A minibinder for a phage ABA sandwich domain protein

The target is a phage ABA sandwich domain-containing protein from Novosphingobium resinovorum, or possibly one domain of it. The site considered here consists of β-strands, their adjoining loops and a few nearby helical residues.

Target sequence: MPWNATSTQIAEALRTADAPSREIDDRIWRWVNEKQWGVKGWRYDLEEAPRYTESVDAALTLLPLCDTGERFDYVLEHINGGLTIGCQVGTNDPDAVVFGCNDASAISRACLVAHHREFGR

The binder has 76 residues, with three helices and an N-terminal loop.

Starting sequence: MRRRSKADDEAWREFMRALREVFAELTPEQQKEVIRAYEDLAAIAAYNGPLLDENGNVMNSTDIVLLAGEIVRRRS

Folding the sequences together gives this model.
């Protein structure tokens, strides 16, 4: 996965991941810094990436913000005893569901998909 | 956007019911294959326009996940 991966490319990596990944966490962190601050390189080099693919709390920081400052709503569903985890952010349309290997990865993937849907990045 | 009540989520419930039914006959590896096939078909629908069933009706997400299950069963 390229260093300058788009939200779509990162979401694709999350689709195929079977476990938490520091490489994916680093790519999300770079994407966050570029999107939020427009800064290339230096900030994410100075701080460790949050554990987006492992920590639900970290993953939830990726939820898009409404104009009101509130985070988008999300739905998380465990299927087959938690072996399959589906998530969707900011919509009730089943076509928007995405899957991940754990809660955090499913949430992170759904957030990135929502960012692409809403903002095009 | 706020989460809908359970009463408003009928399409979601239908999709999840279908997915669970497909999974019930499959191994964990086949279940992963169903998810992969489902997402491939959904991407085709997004790129090329809606998928149509044998009667020319637009396939919803429930129809697509049932098709994904059928495809994976045929590979077995």
């Amino acid at each position: 996965m390229p260093w300058n991966a788009t939200s779509t490319q990162i979401a694709e990596a999350l689709r195929t991941a079977d476990a938490p990944s520091r490489e994916i966490d680093d790519r999300i962190w770079r994407w966050v810094n570029e999107k939020q601050w427009g800064v290339k390189g230096w900030r994410y080099d100075l701080e460790e990436a949050p554990r987006y693919t492992e920590s639900v709390d970290a993953a939830l920081t990726l939820l898009p913000l409404c104009d009101t400052g509130e985070r988008f709503d999300y739905v998380l569903e465990h299927i087959n005893g938690g072996l399959t985890i589906g998530c969707q952010v900011g919509t009730n349309d089943p076509d928007a569901v995405v899957f991940g290997c754990n809660d955090a990865s499913a949430i992170s993937r759904a957030c990135l998909v929502a960012h692409h849907r809403e903002f095009g990045r | 956007m706020r989460r809908r009540s359970k009463a408003d989520d009928e399409a979601w419930r239908e999709f999840m019911r279908a997915l669970r039914e497909v999974f019930a006959e499959l191994t964990p590896e086949q279940q992963k294959e169903v998810i992969r096939a489902y997402e491939d078909l959904a991407a085709i629908a997004a790129y090329n326009g809606p998928l149509l069933d044998e009667n020319g009706n637009v396939m919803n997400s429930t129809d697509i996940v049932l098709l994904a299950g059928e495809i994976v069963r045929r590979r077995s």

All structures and binding outcomes described here come from computational prediction, not from measurement. Each mutant is compared with the parent sequence, meaning the best design up to that point.

Mutant 1. F23N/N60D/T62V/D63E removes an aromatic ring from the binder's first helix and alters three residues around the start of its third. The starting design has no reliable placement on the target, so the old residues have no assignable contacts. Were the binder to take on these mutations, the predicted result would be little change in binding. The placement remains uncertain, and the parent sequence stays.

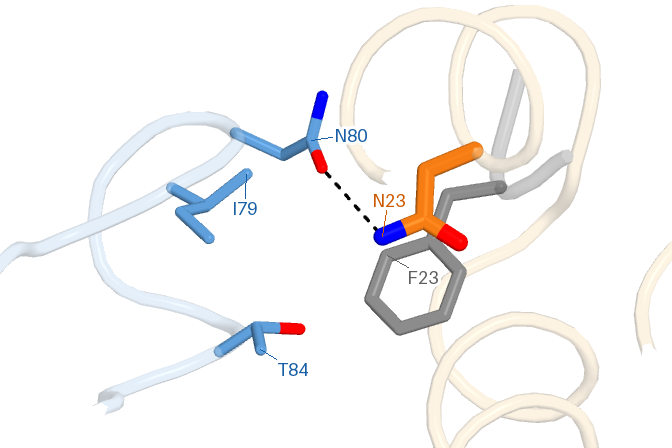
F23N is shown near target I79, N80 and T84, with the old side chain in gray, the new one in orange and target residues in blue. The close-ups each come from a single predicted structure, whose polar contacts are dashed; only those that persist from model to model count as bonds in the text.

Mutant 2. M1F/R2Y/F15Y/E39R puts two aromatic residues in the N-terminal loop, adds a hydroxyl in the first helix and reverses a charge in the second, again at positions without known partners. Of the parent sequence and this mutant, the better predicted binder is the parent. Neither docks convincingly, so contacts cannot explain the difference.

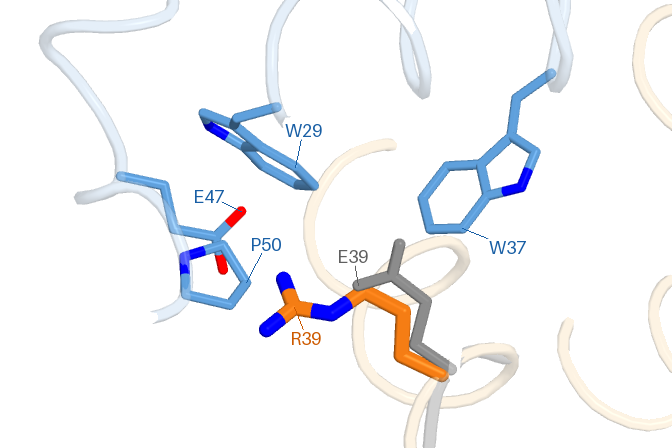
E39R is shown with target W29, W37, E47 and P50, the old binder overlaid on the new placement.

Mutant 3. N48G/T62V removes a side chain from the second helix and a hydroxyl from the third, neither with a defined contact. Set against the parent sequence, the mutant is about equal in computed binding. It too finds no definite position and is set aside.

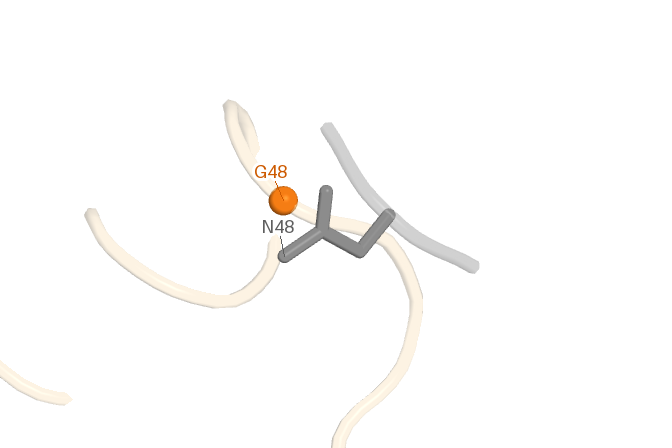
N48G is shown with no target residue close enough to draw.

Mutant 4. S61N exchanges a third-helix serine, which has no established partner, for a longer amide. If it is introduced, binding is predicted to improve. The binder now takes a defined position, with N61 resting against target P94 and hydrogen bonding to target D95. The amide probably reaches this loop more readily than the short hydroxyl can. S61N is carried forward.

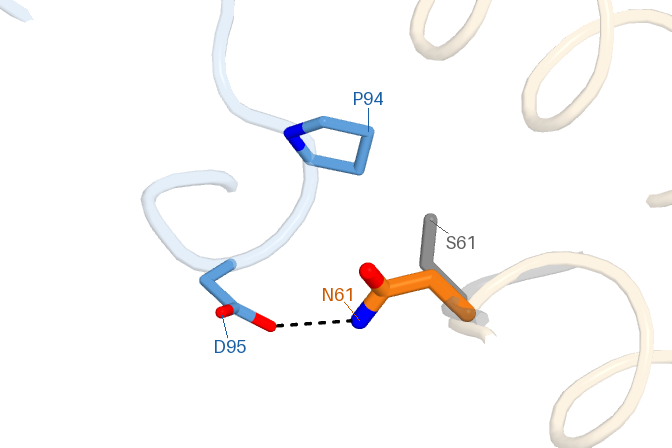
S61N is shown beside target P94 and D95.

Mutant 5. R36D reverses the charge of a second-helix residue that grazes target R15. The change seems to hurt predicted binding, and the docking becomes uncertain. An acid might be expected to suit a neighboring arginine, so this contact does not explain the loss. The parent keeps R36.

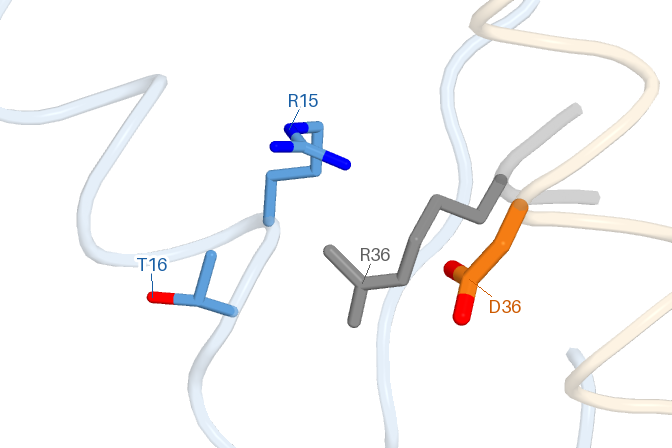
R36D is shown beside target R15 and T16.

Mutant 6. N48G, now alone, removes a second-helix side chain with no lasting target contact. Were the binder to adopt it, modelled binding would be essentially unchanged. Glycine makes no steady contact either, although binder M1 gains a backbone hydrogen bond to target D73 and contact with target T91. Position 48 appears to lie outside the interface, and the mutation is not kept.

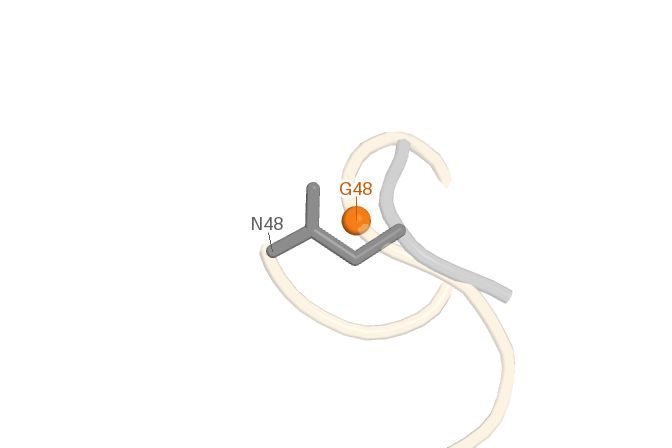
N48G is shown without any target residue in drawing range.

Mutant 7. R2T/F15Y/F23N/Q31Y alters four interface residues. Binder R2 lies against target F72 and G90 and forms a salt bridge with E118. In the first helix, F15 meets target P94 and V97, and F23 covers target I79 and T84. In the second, Q31 hydrogen bonds to target N80. Of the two designs, the parent sequence is by far the better predicted binder. The mutant has no dependable placement, plausibly because it gives up both nonpolar packing and polar pairing, but no single mutation can be blamed.

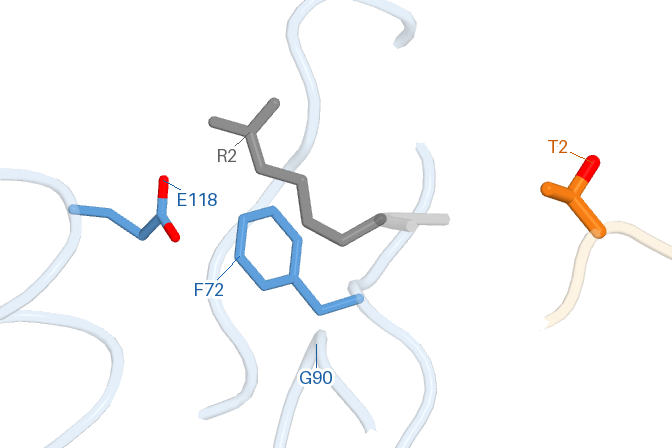
R2T is shown with target F72, G90 and E118, the mutant overlaid on the earlier design's placement.

Mutant 8. M1I puts a branched side chain in place of the terminal methionine, which leans on target D73. Compared with the parent sequence, its predicted binding is indistinguishable. I1 brushes target C66, F72, G90 and E118. Binder R2 gains a salt bridge to target D73 and the R3 backbone bonds to target T91, while binder E39 loses its salt bridge to target R15. These shifts may cancel, and M1 stays.

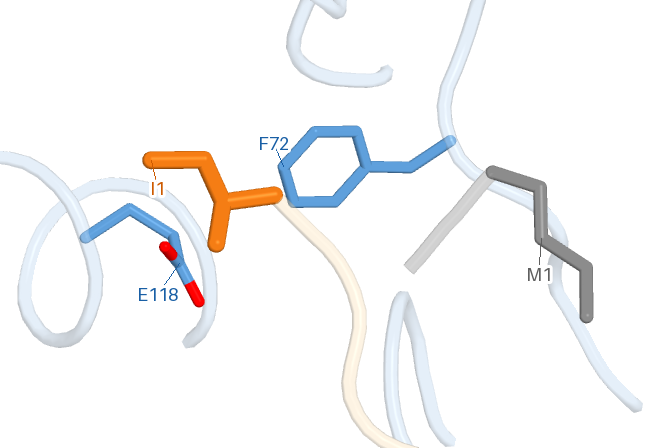
M1I is shown with target F72 and E118, the old binder overlaid on the new placement.

Mutant 9. R3I replaces a loop arginine that only skims target G90, T91 and N92. If it is introduced, binding is expected to stay about the same. Isoleucine finds no lasting partner, which suggests that this side chain contributes little. The parent is unchanged.

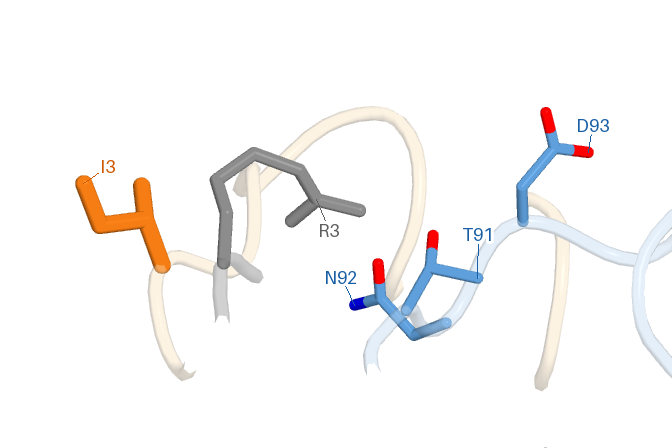
R3I is shown near target T91, N92 and D93.

Mutant 10. L19F enlarges a first-helix leucine seated against target I79 and F99. In the prediction, the change appears harmful, and the binder loses its defined position. Both side chains are hydrophobic, so the likely difficulty is fitting a rigid ring into space suited to leucine. L19 is retained.

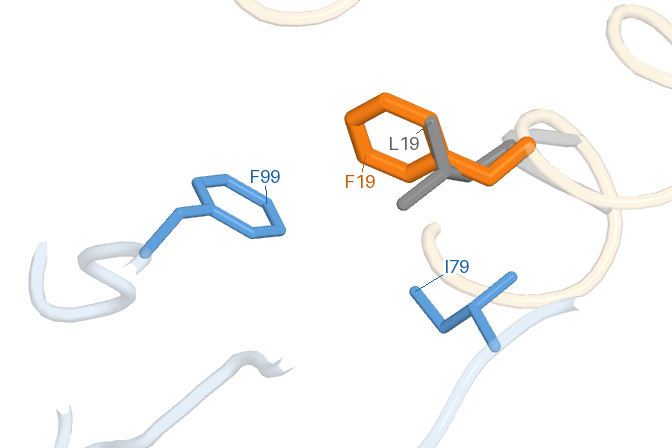
L19F is shown beside target I79 and F99.

Mutant 11. R2P/F15S/I35L/Y38L replaces R2, which meets target F72, G90 and E118, and F15, which meets target P94 and V97. In the second helix, I35 rests on target T84 and F99, and Y38 grazes target P94. Were the binder to take on all four, the result would be a large loss of predicted binding. No clear docking survives. Losing the arginine's charge and the phenyl ring is a plausible cause, though the effects are not separated.

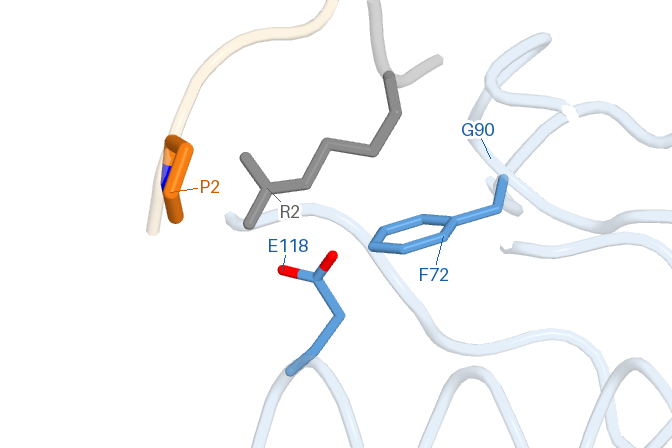
R2P is shown with target F72, G90 and E118, the mutant superimposed on the earlier design's placement.

Mutant 12. W12N/R20Y changes two first-helix residues: W12 lies on target Q88 and V97, and R20 forms a salt bridge with target E77. Between parent sequence and mutant, the mutant is much the better predicted binder. N12 hydrogen bonds to target Q88 and the N92 backbone, while Y20 hydrogen bonds to target E77 and lies against I79. Binder M1 loses contact with target D73. Tyrosine may help by serving a polar and a nonpolar neighbor at once. Both mutations are carried forward.

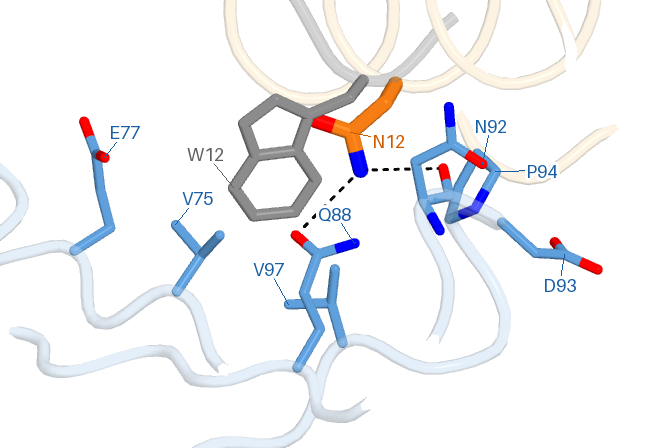
W12N is shown among target V75, E77, Q88, N92 and V97.

Mutant 13. N12W restores tryptophan in place of the asparagine bonded to target Q88 and N92. Set against the new parent sequence, the mutant proves superior in computed binding. W12 presses against those same two residues, and its broad ring may be worth more than the hydrogen bonds. The preceding gain therefore seems to belong to R20Y. This mutant becomes the parent.

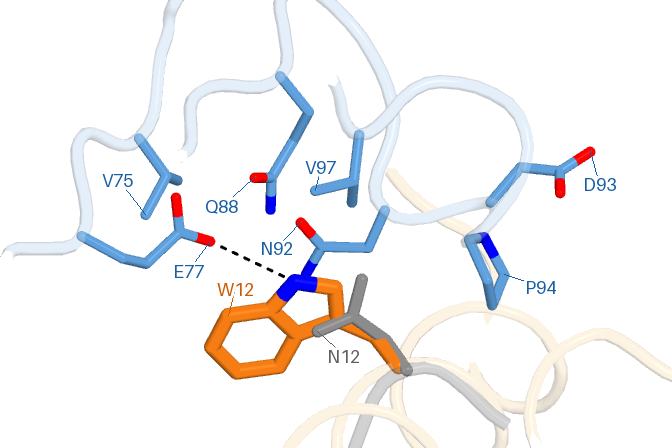
N12W is shown among target V75, E77, Q88, N92 and V97.

Mutant 14. R36D is made in a parent whose R36 has no persistent target contact. If it is introduced here, binding is predicted to weaken greatly. D36 lightly touches target R15, and binder D40 gains a salt bridge to that arginine. These seemingly favorable contacts do not account for the result, and the mutation is dropped.

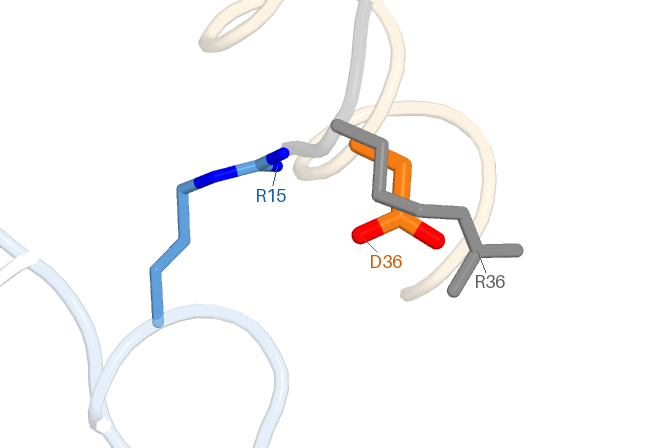
R36D is shown beside target R15.

Mutant 15. P28E/R36D puts two acids in the second helix, replacing a proline that rests on target L83 and the unengaged arginine. The pair seems to damage predicted binding severely, leaving no trustworthy placement. R36D alone is already very costly in this parent, so the part played by P28E is unclear. Neither is kept.

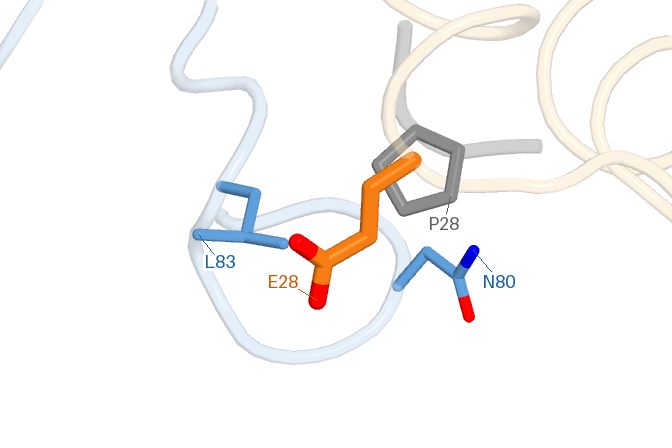
P28E is shown near target N80 and L83.

Mutant 16. Y20R/V22I/P28E/R36D combines those two acids with two first-helix mutations. In the parent, Y20 touches target I79 and P28 touches target L83, while V22 and R36 have no steady partners. Were the binder to accept all four, the result would be an improvement in predicted binding. R20 lies along target E77 and I79, forms a salt bridge with E77 and hydrogen bonds to the H78 backbone. E28 keeps the L83 contact, the D36 backbone bonds to target R15, and I22 remains unengaged. Binder R4 gains contacts with target D73, V75 and Q88. Binder D8 no longer crowds the like-charged target D93, though D9 loses a hydrogen bond to target N92. Only Y20R/V22I separates this design from mutant 15, so that pair apparently makes the acids acceptable, perhaps by adjusting how the binder sits. All four are carried forward.

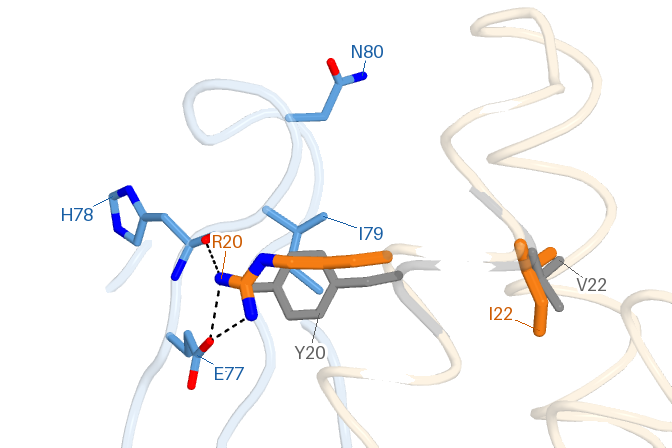
Y20R and V22I are shown with target E77, H78, I79 and N80.

Mutant 17. R2K/R4H/Q31F/E39M changes four polar residues. In the N-terminal loop, R2 contacts target C66 and F72 and pairs with E70, while R4 hydrogen bonds to target Q88 and the G90 backbone. In the second helix, Q31 bonds to target N80, and E39 touches target R15 and pairs with R109. Of the two designs, the parent sequence is the better predicted binder by a wide margin. The mutant cannot be placed reliably, probably because several polar links are disturbed together, and it is discarded.

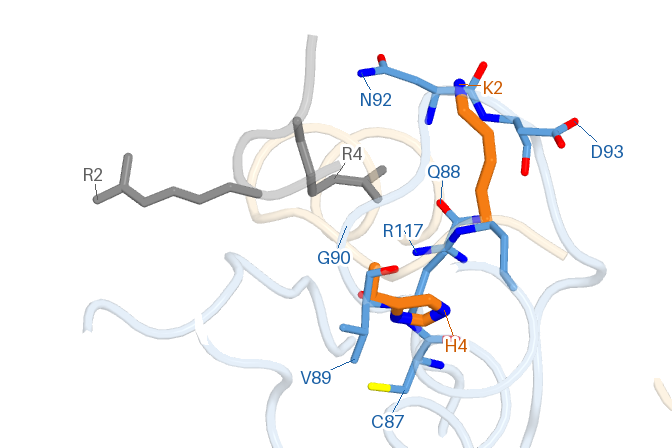
R4H and R2K are shown with target Q88, G90, N92 and R117, the mutant overlaid on the earlier design's placement.

The best design overall is mutant 16, which differs from the start by V22I/P28E/R36D/S61N. It has a well-defined modelled interface and is predicted to bind far better than the starting design.

Final sequence: MRRRSKADDEAWREFMRALREIFAELTEEQQKEVIDAYEDLAAIAAYNGPLLDENGNVMNNTDIVLLAGEIVRRRS

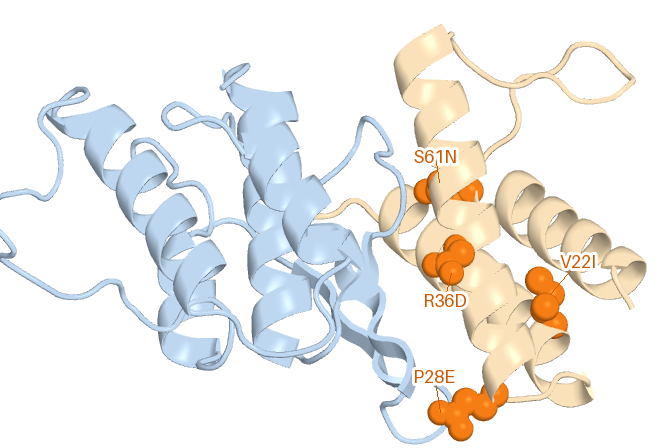
The final complex is shown with the target in pale blue, the binder in pale orange and side chains that differ from the start as orange spheres.

The predictions favor a hydrophobic binder face laid across the target's strands. Binder W12 covers target V75, Q88 and V97, while F15, M16, L19, F23, I35 and Y38 share the patch formed by target I79, T84, V97 and F99. Single mutations support tryptophan over asparagine at position 12 and leucine over phenylalanine at 19. Support for F15, F23 and I35 comes only from contacts and combined mutations.

Around this face, the predictions favor matched polar groups. Binder N61, bonded to target D95, has the most direct support. The final model also pairs binder R2 with target E70, R4 with target Q88, Q31 with target N80, E39 with target R109 and D40 with target R15. Position 20 suits a side chain that can reach both target E77 and I79, either tyrosine or arginine depending on the rest of the sequence. The substitutions tried at binder positions 3 and 48, and isoleucine at 1, make little difference.

The predictions argue against a bulky ring at position 19 and against replacing several aromatic or polar anchors at once. They also disfavor R36D on its own, since it appears in an improved design only alongside Y20R/V22I/P28E.